The target is bis(5'-nucleosyl)-tetraphosphatase (symmetrical) from Cetobacterium.

Target sequence: MDIDYLKNELKKVLSIKRYEHSIRVLETATNLASIYKANNSKVEIAAILHDYAKEMNNTEIRNICNIFFKEETKDYMNVDEILHSFAGVYFAKEKFKISDFEILNAIKYHTTGRKEMTLIEKIVYISDAIEPKRDYPHVEEIRKLALVNLDDAILFEANRKIEYLVKNGSIIHLNSVDMRNHLLMAKAK

Starting minibinder: MTYSELKKSGLSKKEIVKIIKKEAEEIVAELKAKGKQAPPSVQQAFEFMMAAWAGITQEEAKKYLQ

Structure prediction before any mutation:
């Protein structure tokens, strides 16, 4: 899969601002892949495509999810932030002919995380949270943790995001809770 | 000093790049001293910090390090 082809296709569906975010995520993820010895080409594809469906019409996203991801999304159909990740998997499979589940799962779970993430999933998840234009409190601490201990960075970000969602009265996907608890249990040992 | 503080400091990109390079060296040295298994190289840490902290490309950074 040619990264330049994927970049060009992404430009057709994303605003310049969201496209540039995806490029920053790609660069961040590629550097982490080198550090943690993850498969570089799989990380690149997942990172560049993670937000492919982000700016798609919400009715279309919901239709795709209801048809192809019904059991996984039925309780979250009004949470478009979560749904775009699932719709992104549909396009990765159908438009880009990607069958590699490491890539597809990194796209699927890049917003919520999940219990027992693969290395590629962890890299894409954290890179989306820490790319250089992110400017929320403590993001620089998370960036340092990502260099030192990937799981600690993910746990820190999971805590931050759950606190944010609670404060805003927003729905929390159970995958994020499962991810956080799994990381806490692993750290306690 | 955080990167936010560096951006507001009035320092040139050249100065910021050198500060980040020095911090990368210190972090790697600490990881090695603590016995971290398979620590990153200084170059890997620097490239990550340039991309994730500063948003500066590797090619741009080379202009400032000679």
């Amino acid at each position: 899969m040619d990264i330049d082809y994927l970049k060009n296709e992404l430009k057709k569906v994303l605003s310049i601002k969201r496209y540039e975010h995806s490029i920053r995520v790609l660069e961040t993820a590629t550097n982490l892949a080198s550090i943690y010895k993850a498969n570089n080409s799989k990380v690149e594809i997942a990172a560049i495509l993670h937000d492919y469906a982000k700016e798609m019409n919400n009715t279309e996203i919901r239709n795709i999810c209801n048809i192809f991801f019904k059991e996984e999304t039925k309780d979250y159909m009004n949470v478009d932030e979560i749904l775009h990740s699932f719709a992104g998997v549909y396009f990765a499979k159908e438009k880009f002919k990607i069958s590699d589940f490491e890539i597809l799962n990194a796209i699927k779970y890049h917003t919520t995380g999940r219990k027992e993430m693969t290395l590629i999933e962890k890299i894409v998840y954290i890179s989306d949270a820490i790319e250089p234009k992110r400017d929320y409190p403590h993001v620089e601490e998370i960036r340092k943790l990502a260099l030192v201990n990937l799981d600690d960075a993910i746990l820190f970000e999971a805590n931050r995001k759950i606190e944010y969602l609670v404060k805003n009265g927003s729905i929390i996907h159970l995958n994020s809770v499962d991810m956080r608890n799994h990381l806490l249990m692993a750290k306690a040992k | 000093m955080t990167y936010s503080e560096l951006k507001k400091s009035g320092l040139s990109k050249k100065e910021i790049v050198k500060i980040i390079k020095k911090e990368a060296e210190e972090i790697v040295a600490e990881l090695k001293a603590k016995g971290k298994q398979a620590p990153p190289s200084v170059q890997q840490a620097f490239e990550f910090m340039m991309a994730a902290w500063a948003g500066i490309t590797q090619e741009e950074a080379k202009k400032y390090l000679q």

All structures and outcomes here are computed predictions, not measurements, and real binding may differ.

## Leucine at position 54

By the model's reckoning, the variant with leucine in place of Ala54 binds about as well as the starting design, which remains the current lead. Both side chains, on the binder's third helix, only graze the target's Pro132. The binder's Ala52 settles against the target's Arg143 and its Gln58 gains a backbone hydrogen bond to the target's Glu27, but leucine's extra bulk finds little to cover.

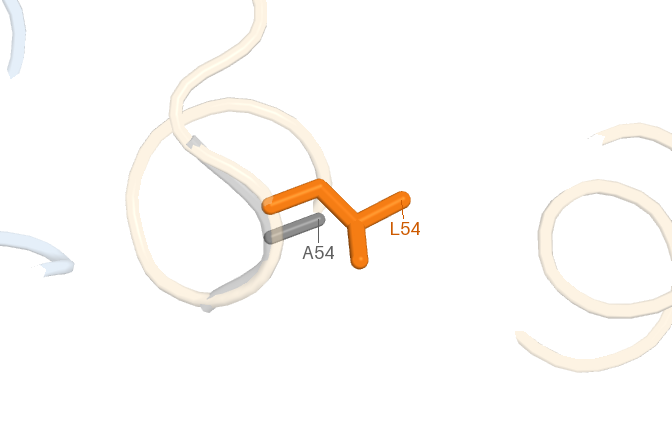
Leucine in place of Ala54, with the old side chain gray and the new one orange; target residues, blue in these close-ups, are too distant to be drawn here. Dashes in these pictures mark polar contacts in a single prediction; the text counts only contacts that most of the models share.

## Aspartate at position 48

Aspartate in place of Phe48 is expected to weaken the complex greatly, and is not kept. From the third helix, the phenyl ring lies against the target's Asn31, Leu32, Ile35, Ile130 and Leu147, a mostly hydrophobic patch. With aspartate, the model cannot place the binder reliably. A short, charged side chain probably leaves this patch uncovered and is costly to withdraw from water.

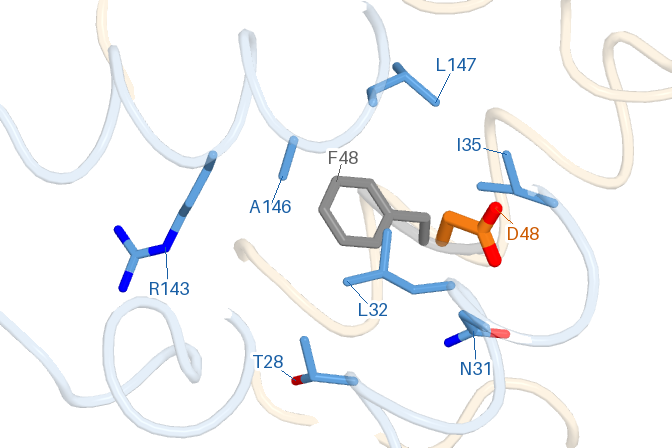
Aspartate in place of Phe48, overlaid on the earlier pose, with the target's Thr28, Asn31, Leu32, Ile35, Arg143, Ala146 and Leu147.

## Lysine at position 4

Taken on its own, lysine in place of Ser4 appears roughly neutral for predicted binding, so the current lead stands. In the first helix, serine hydrogen-bonds to the target's Glu140 through both backbone and side chain. Lysine keeps the backbone bond and trades the other for a salt bridge with the target's Asp135. The two polar interactions seem to be of similar worth.

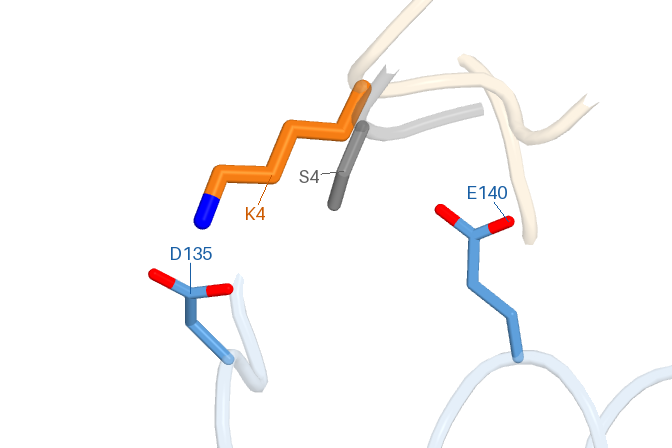
Lysine in place of Ser4, with the target's Asp135 and Glu140.

## Valine at position 52

Valine in place of Ala52 is a probable improvement in the model, and this variant becomes the current lead. Alanine, in the third helix, offers a backbone hydrogen bond to the target's Arg143. Valine preserves it and also rests against the target's Thr28 and Arg143, suggesting that its branched side chain fills space alanine leaves open. Elsewhere, the binder's Gln58 gains a backbone hydrogen bond to the target's Glu27, while its Trp53 loses touch with the target's Lys144.

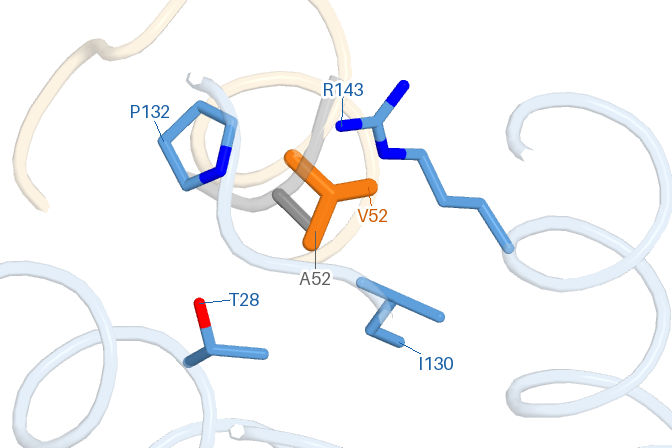
Valine in place of Ala52, with the target's Thr28, Ile130, Pro132 and Arg143.

## Leucine at position 3 and tryptophan at position 27

With the current lead as the baseline, leucine in place of Tyr3 together with tryptophan in place of Ile27 sharply lowers predicted affinity. Neither is retained. Position 3, in the first helix, skims the target's Glu140 before and after, and position 27, in the second, still meets the target's Lys144 and Leu147. The binder's Trp53 and Gln58 gain contacts, but its Met49 parts from the target's Leu147. The bulky indole may disturb packing there, although the blame cannot be assigned to either replacement.

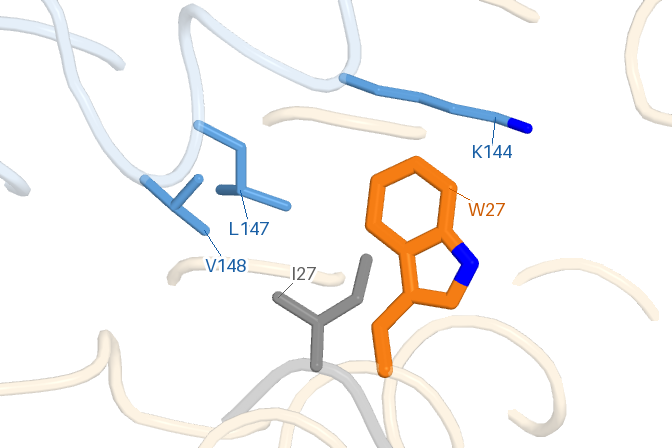
Tryptophan in place of Ile27, with the target's Lys144, Leu147 and Val148.

## Lysine at position 58

The modeled complex suggests that lysine in place of Gln58 tightens binding, and the replacement is carried forward. This fourth-helix residue keeps its backbone hydrogen bond to the target's Glu27, and the binder's Val52 now reaches the target's Ile130. A positive charge near the glutamate may help, but no salt bridge appears, so the contacts explain the gain only in part.

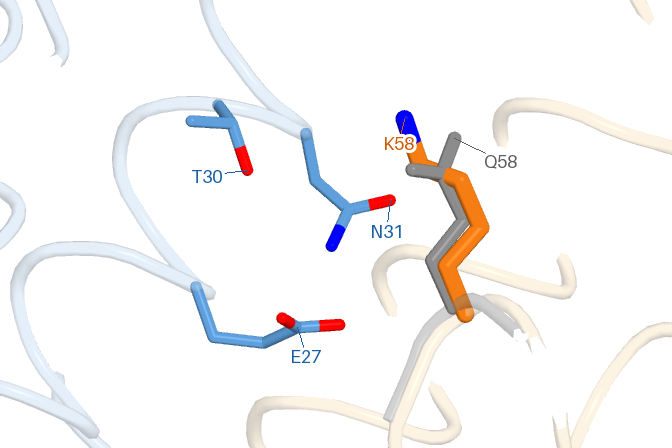
Lysine in place of Gln58, with the target's Glu27, Thr30 and Asn31.

## Tryptophan at position 40 and tyrosine at position 58

As the model judges it, the variant with tryptophan in place of Pro40 and tyrosine in place of Lys58 is a far weaker binder than the current lead, which stays. Pro40, in a loop, nestles against the target's Ile35 and Leu147, while Lys58 makes the backbone bond to the target's Glu27. The variant has no dependable bound arrangement. Losing a compact, loop-stiffening proline could be responsible, as could losing the lysine's charge.

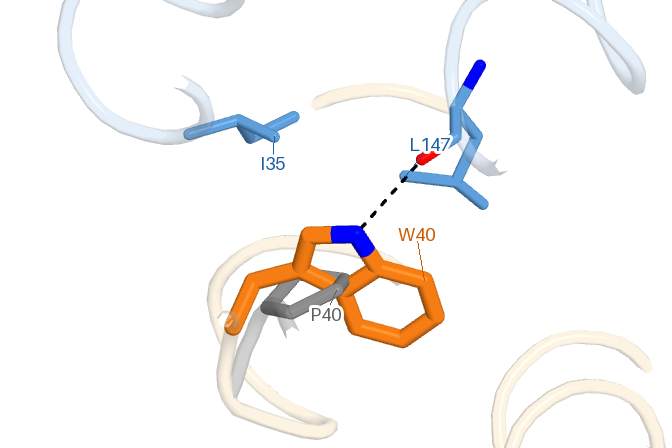
Tryptophan in place of Pro40, with the target's Ile35 and Leu147.

## Lysine at position 23 and tyrosine at position 53

Lysine in place of Glu23, combined with tyrosine in place of Trp53, is expected to weaken the complex, and the pair is dropped. Glu23, in the second helix, lies just within reach of the target's Lys144; lysine makes no lasting contact and may be repelled. In the third helix, tyrosine keeps tryptophan's contact with the target's Arg143 and adds the target's Glu140. The binder's Tyr3 gains the target's Pro132 and Lys133, but its Val52 loses both the contact with the target's Ile130 and the backbone bond to Arg143. Either replacement could underlie the decline.

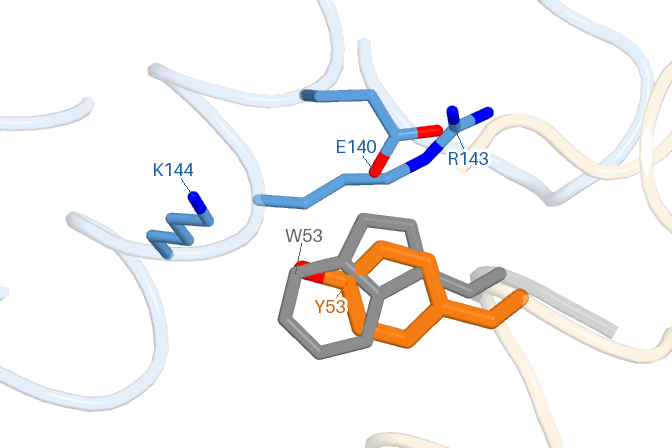
Tyrosine in place of Trp53, with the target's Glu140, Arg143 and Lys144.

## Lysine at position 47

By itself, lysine in place of Glu47 appears to leave predicted binding about the same, and is not adopted. Either residue, on the third helix, only brushes the target's Asn31, so the sign of the charge seems to matter little. The binder's Ala51 gains contact with the target's Glu27, while its Ile27 and Pro40 slip away from the target's Lys144 and Leu147, respectively.

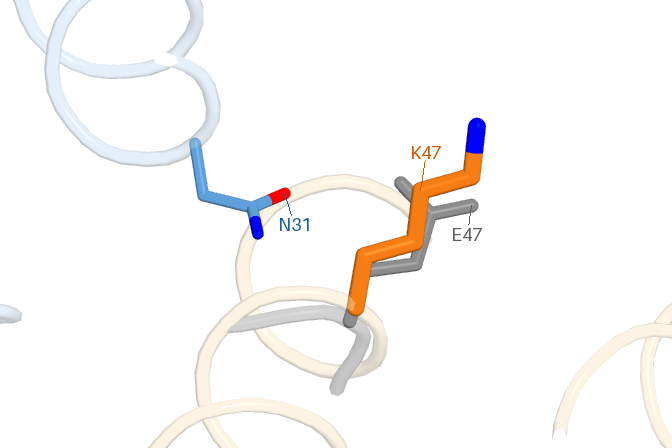
Lysine in place of Glu47, with the target's Asn31.

## Isoleucine at position 49

Isoleucine in place of Met49 is a probable wash in the prediction, leaving the current lead unchanged. Both third-helix side chains lean on the target's Leu147, and the binder's Tyr3 picks up a contact with the target's Glu140. A hydrophobic residue of similar size seems to serve equally well, whether branched or not.

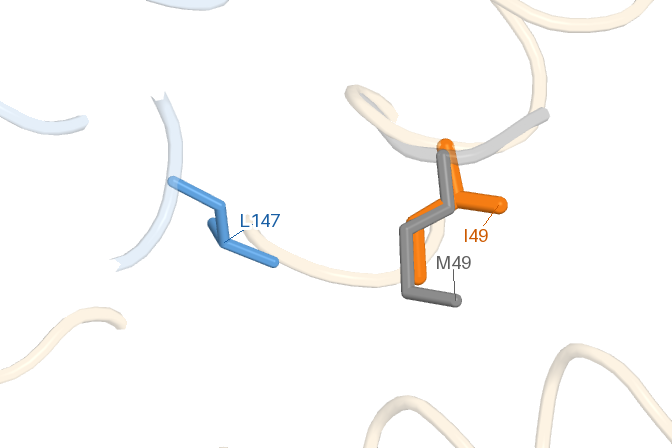
Isoleucine in place of Met49, with the target's Leu147.

## Phenylalanine at position 42 and asparagine at position 57

Relative to the current lead, phenylalanine in place of Val42 with asparagine in place of Thr57 raises predicted affinity, and both are carried forward. Position 42, in the third helix, has no persistent target contact in either form. At loop position 57, asparagine lies against the target's Glu27, which threonine hardly reaches. The binder's Phe48 adds the target's Arg143, while its Val52 gives up the target's Ile130. Asparagine has the visible new contact, but phenylalanine could act through the binder's fold, so neither can claim the gain alone.

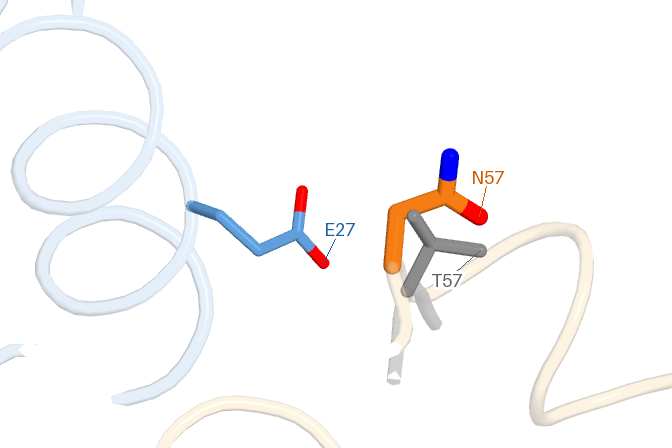
Asparagine in place of Thr57, with the target's Glu27.

## Leucine at position 47

The modeled complex suggests that leucine in place of Glu47 loosens binding severely, so glutamate stays. It has only a glancing contact with the target's Asn31, yet the leucine variant cannot be positioned with confidence. The contacts do not explain this. Since lysine was tolerated in an earlier lead, the position may need a water-friendly side chain of either charge.

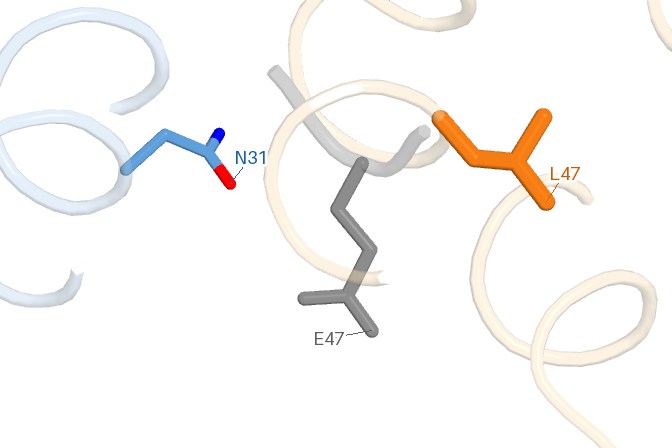
Leucine in place of Glu47, overlaid on the earlier pose, with the target's Asn31.

## Asparagine at position 53

By the model's reckoning, the variant with asparagine in place of Trp53 is a much weaker binder, and it is set aside. In the current lead, the indole lies against the target's Lys144; with asparagine, no reliable complex emerges. A broad ring can cover the hydrocarbon stem of a lysine or arginine, which a small amide probably cannot.

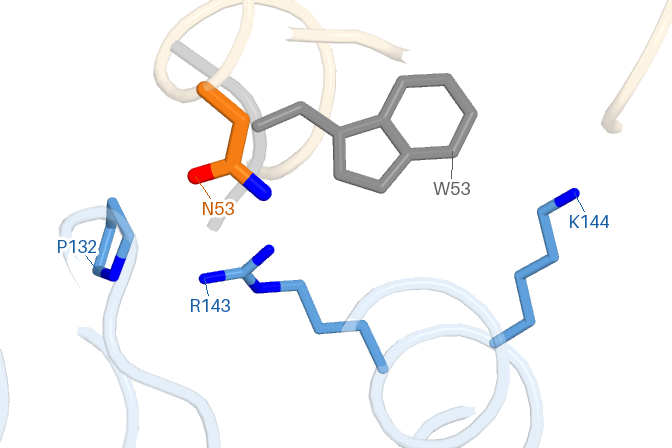
Asparagine in place of Trp53, with the target's Pro132, Arg143 and Lys144.

## Alanine at position 52

Alanine in place of Val52, a return to the starting residue, is expected to weaken the complex markedly, so valine remains. Alanine still touches the target's Arg143 and keeps the backbone bond to it, but no longer reaches the target's Thr28. The binder's Phe48 also loses the target's Arg143, and a regained backbone bond from the binder's Glu47 to the target's Asn31 does not compensate. This supports the inference that valine's extra volume matters.

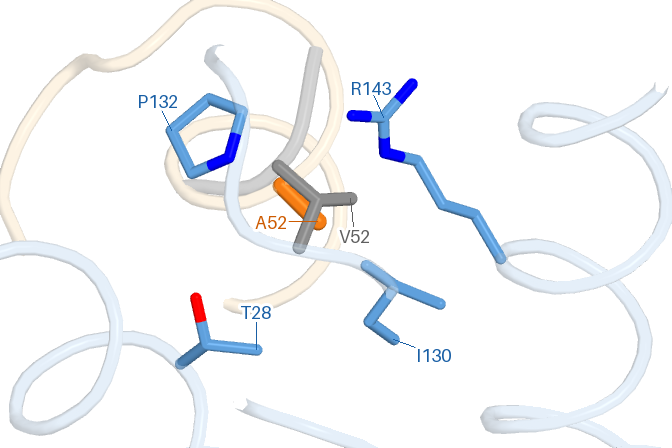
Alanine in place of Val52, with the target's Thr28, Ile130, Pro132 and Arg143.

## Arginine at position 51

Taken on its own, arginine in place of Ala51 appears strongly unfavorable to predicted binding, and is not kept. Alanine, in the third helix, sits at the fringe of the target's Glu27, Asn31 and Pro132. Arginine presses against that glutamate and forms a salt bridge with it. However, the binder's Phe48, Val52 and Asn57 lose the target's Arg143, Thr28 and Glu27, respectively. The long side chain probably wedges the surfaces apart, costing more than the ion pair returns.

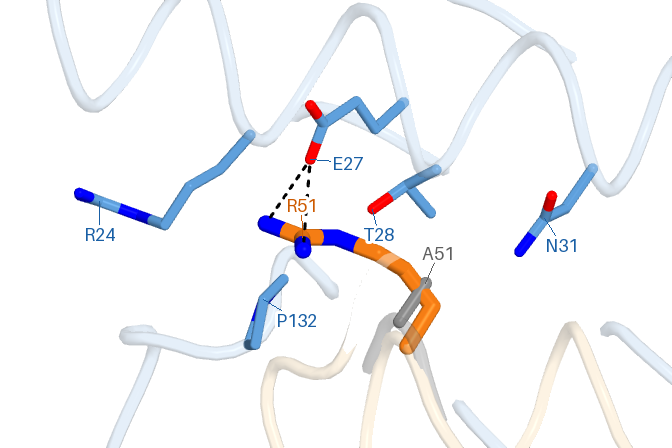
Arginine in place of Ala51, with the target's Arg24, Glu27, Thr28, Asn31 and Pro132.

## Lysine at position 37 and asparagine at position 53

Lysine in place of Gln37 with asparagine in place of Trp53 is, in the model, a probable impairment, and a large one. The current lead stands. Gln37, in a loop, has no stable target contact, whereas Trp53 covers the target's Lys144. The variant's placement is again uncertain. The asparagine alone does the same, so the lysine offers no evident rescue.

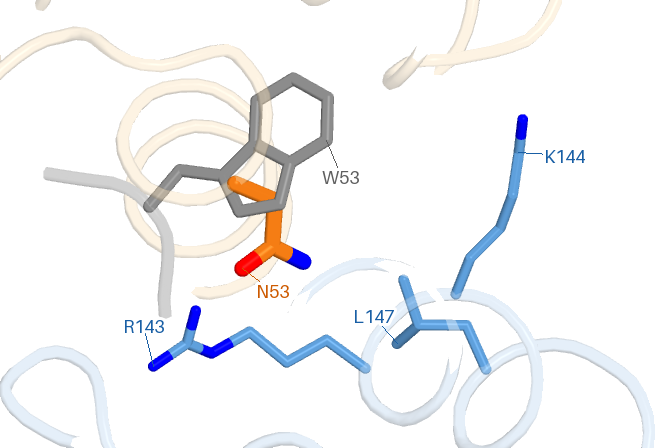
Asparagine in place of Trp53, with the target's Arg143, Lys144 and Leu147.

## Tyrosine at position 31

With the current lead as the baseline, tyrosine in place of Leu31 lowers predicted affinity, and leucine stays. Both residues touch the target's Val148 from the second helix, but with tyrosine the binder's Lys36 loses its hydrogen bond to that valine's backbone. The larger ring may push the neighboring loop out of position.

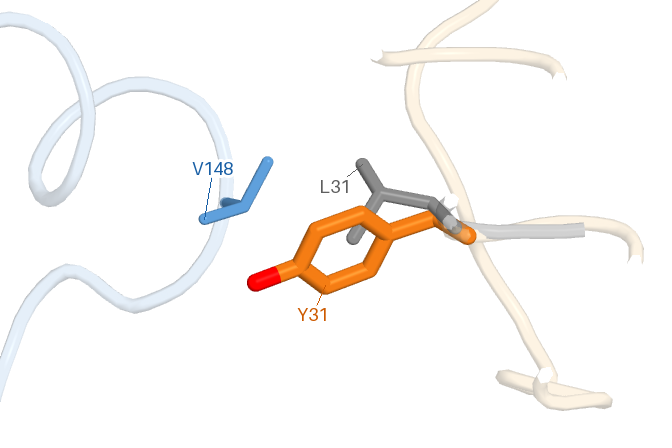
Tyrosine in place of Leu31, with the target's Val148.

## What the predictions favor

The best design carries phenylalanine in place of Val42, valine in place of Ala52, asparagine in place of Thr57 and lysine in place of Gln58. It is predicted to bind far better than the starting design, through a confidently modeled interface.

Final minibinder: MTYSELKKSGLSKKEIVKIIKKEAEEIVAELKAKGKQAPPSFQQAFEFMMAVWAGINKEEAKKYLQ

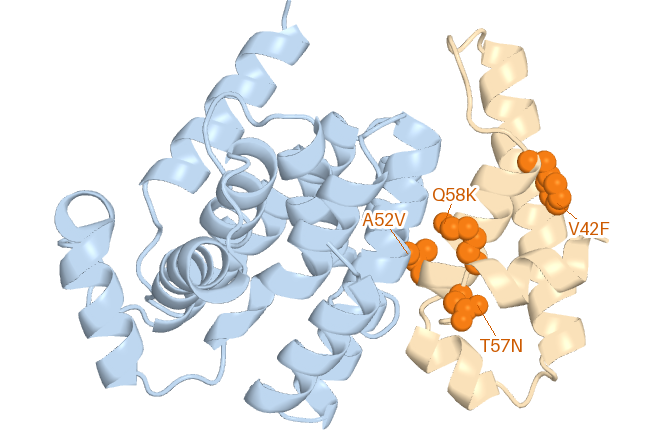
The whole final complex, with the target pale blue, the binder pale orange and the side chains that differ from the start as orange spheres.

The predictions favor a hydrophobic center on the binder's third helix. Phe48 covers the target's patch around Leu32, Ile35, Ile130 and Leu147. A small branched residue at binder position 52 fits against the target's Thr28 and Arg143, and a broad ring at 53 against the target's Lys144. The binder's Ile27, Pro40, Ala45 and Met49 surround the target's Leu147, with isoleucine also acceptable at 49, and its Leu31 meets the target's Val148.

Polar contacts border this center. In the final model, the binder's Glu23 pairs with the target's Lys144, its Lys36 bonds to the backbone of the target's Val148, and its Gln44 bonds to the target's Ser34. The binder's Asn57 and Lys58 lie at the target's Glu27, with the lysine also hydrogen-bonding to the target's Asn31.

On the binder, the predictions argue against aspartate at 48, shrinking 52, a small polar residue at 53, leucine at 47, and added bulk at 31 or 51. They favor keeping the close packing intact over gaining a salt bridge at its expense.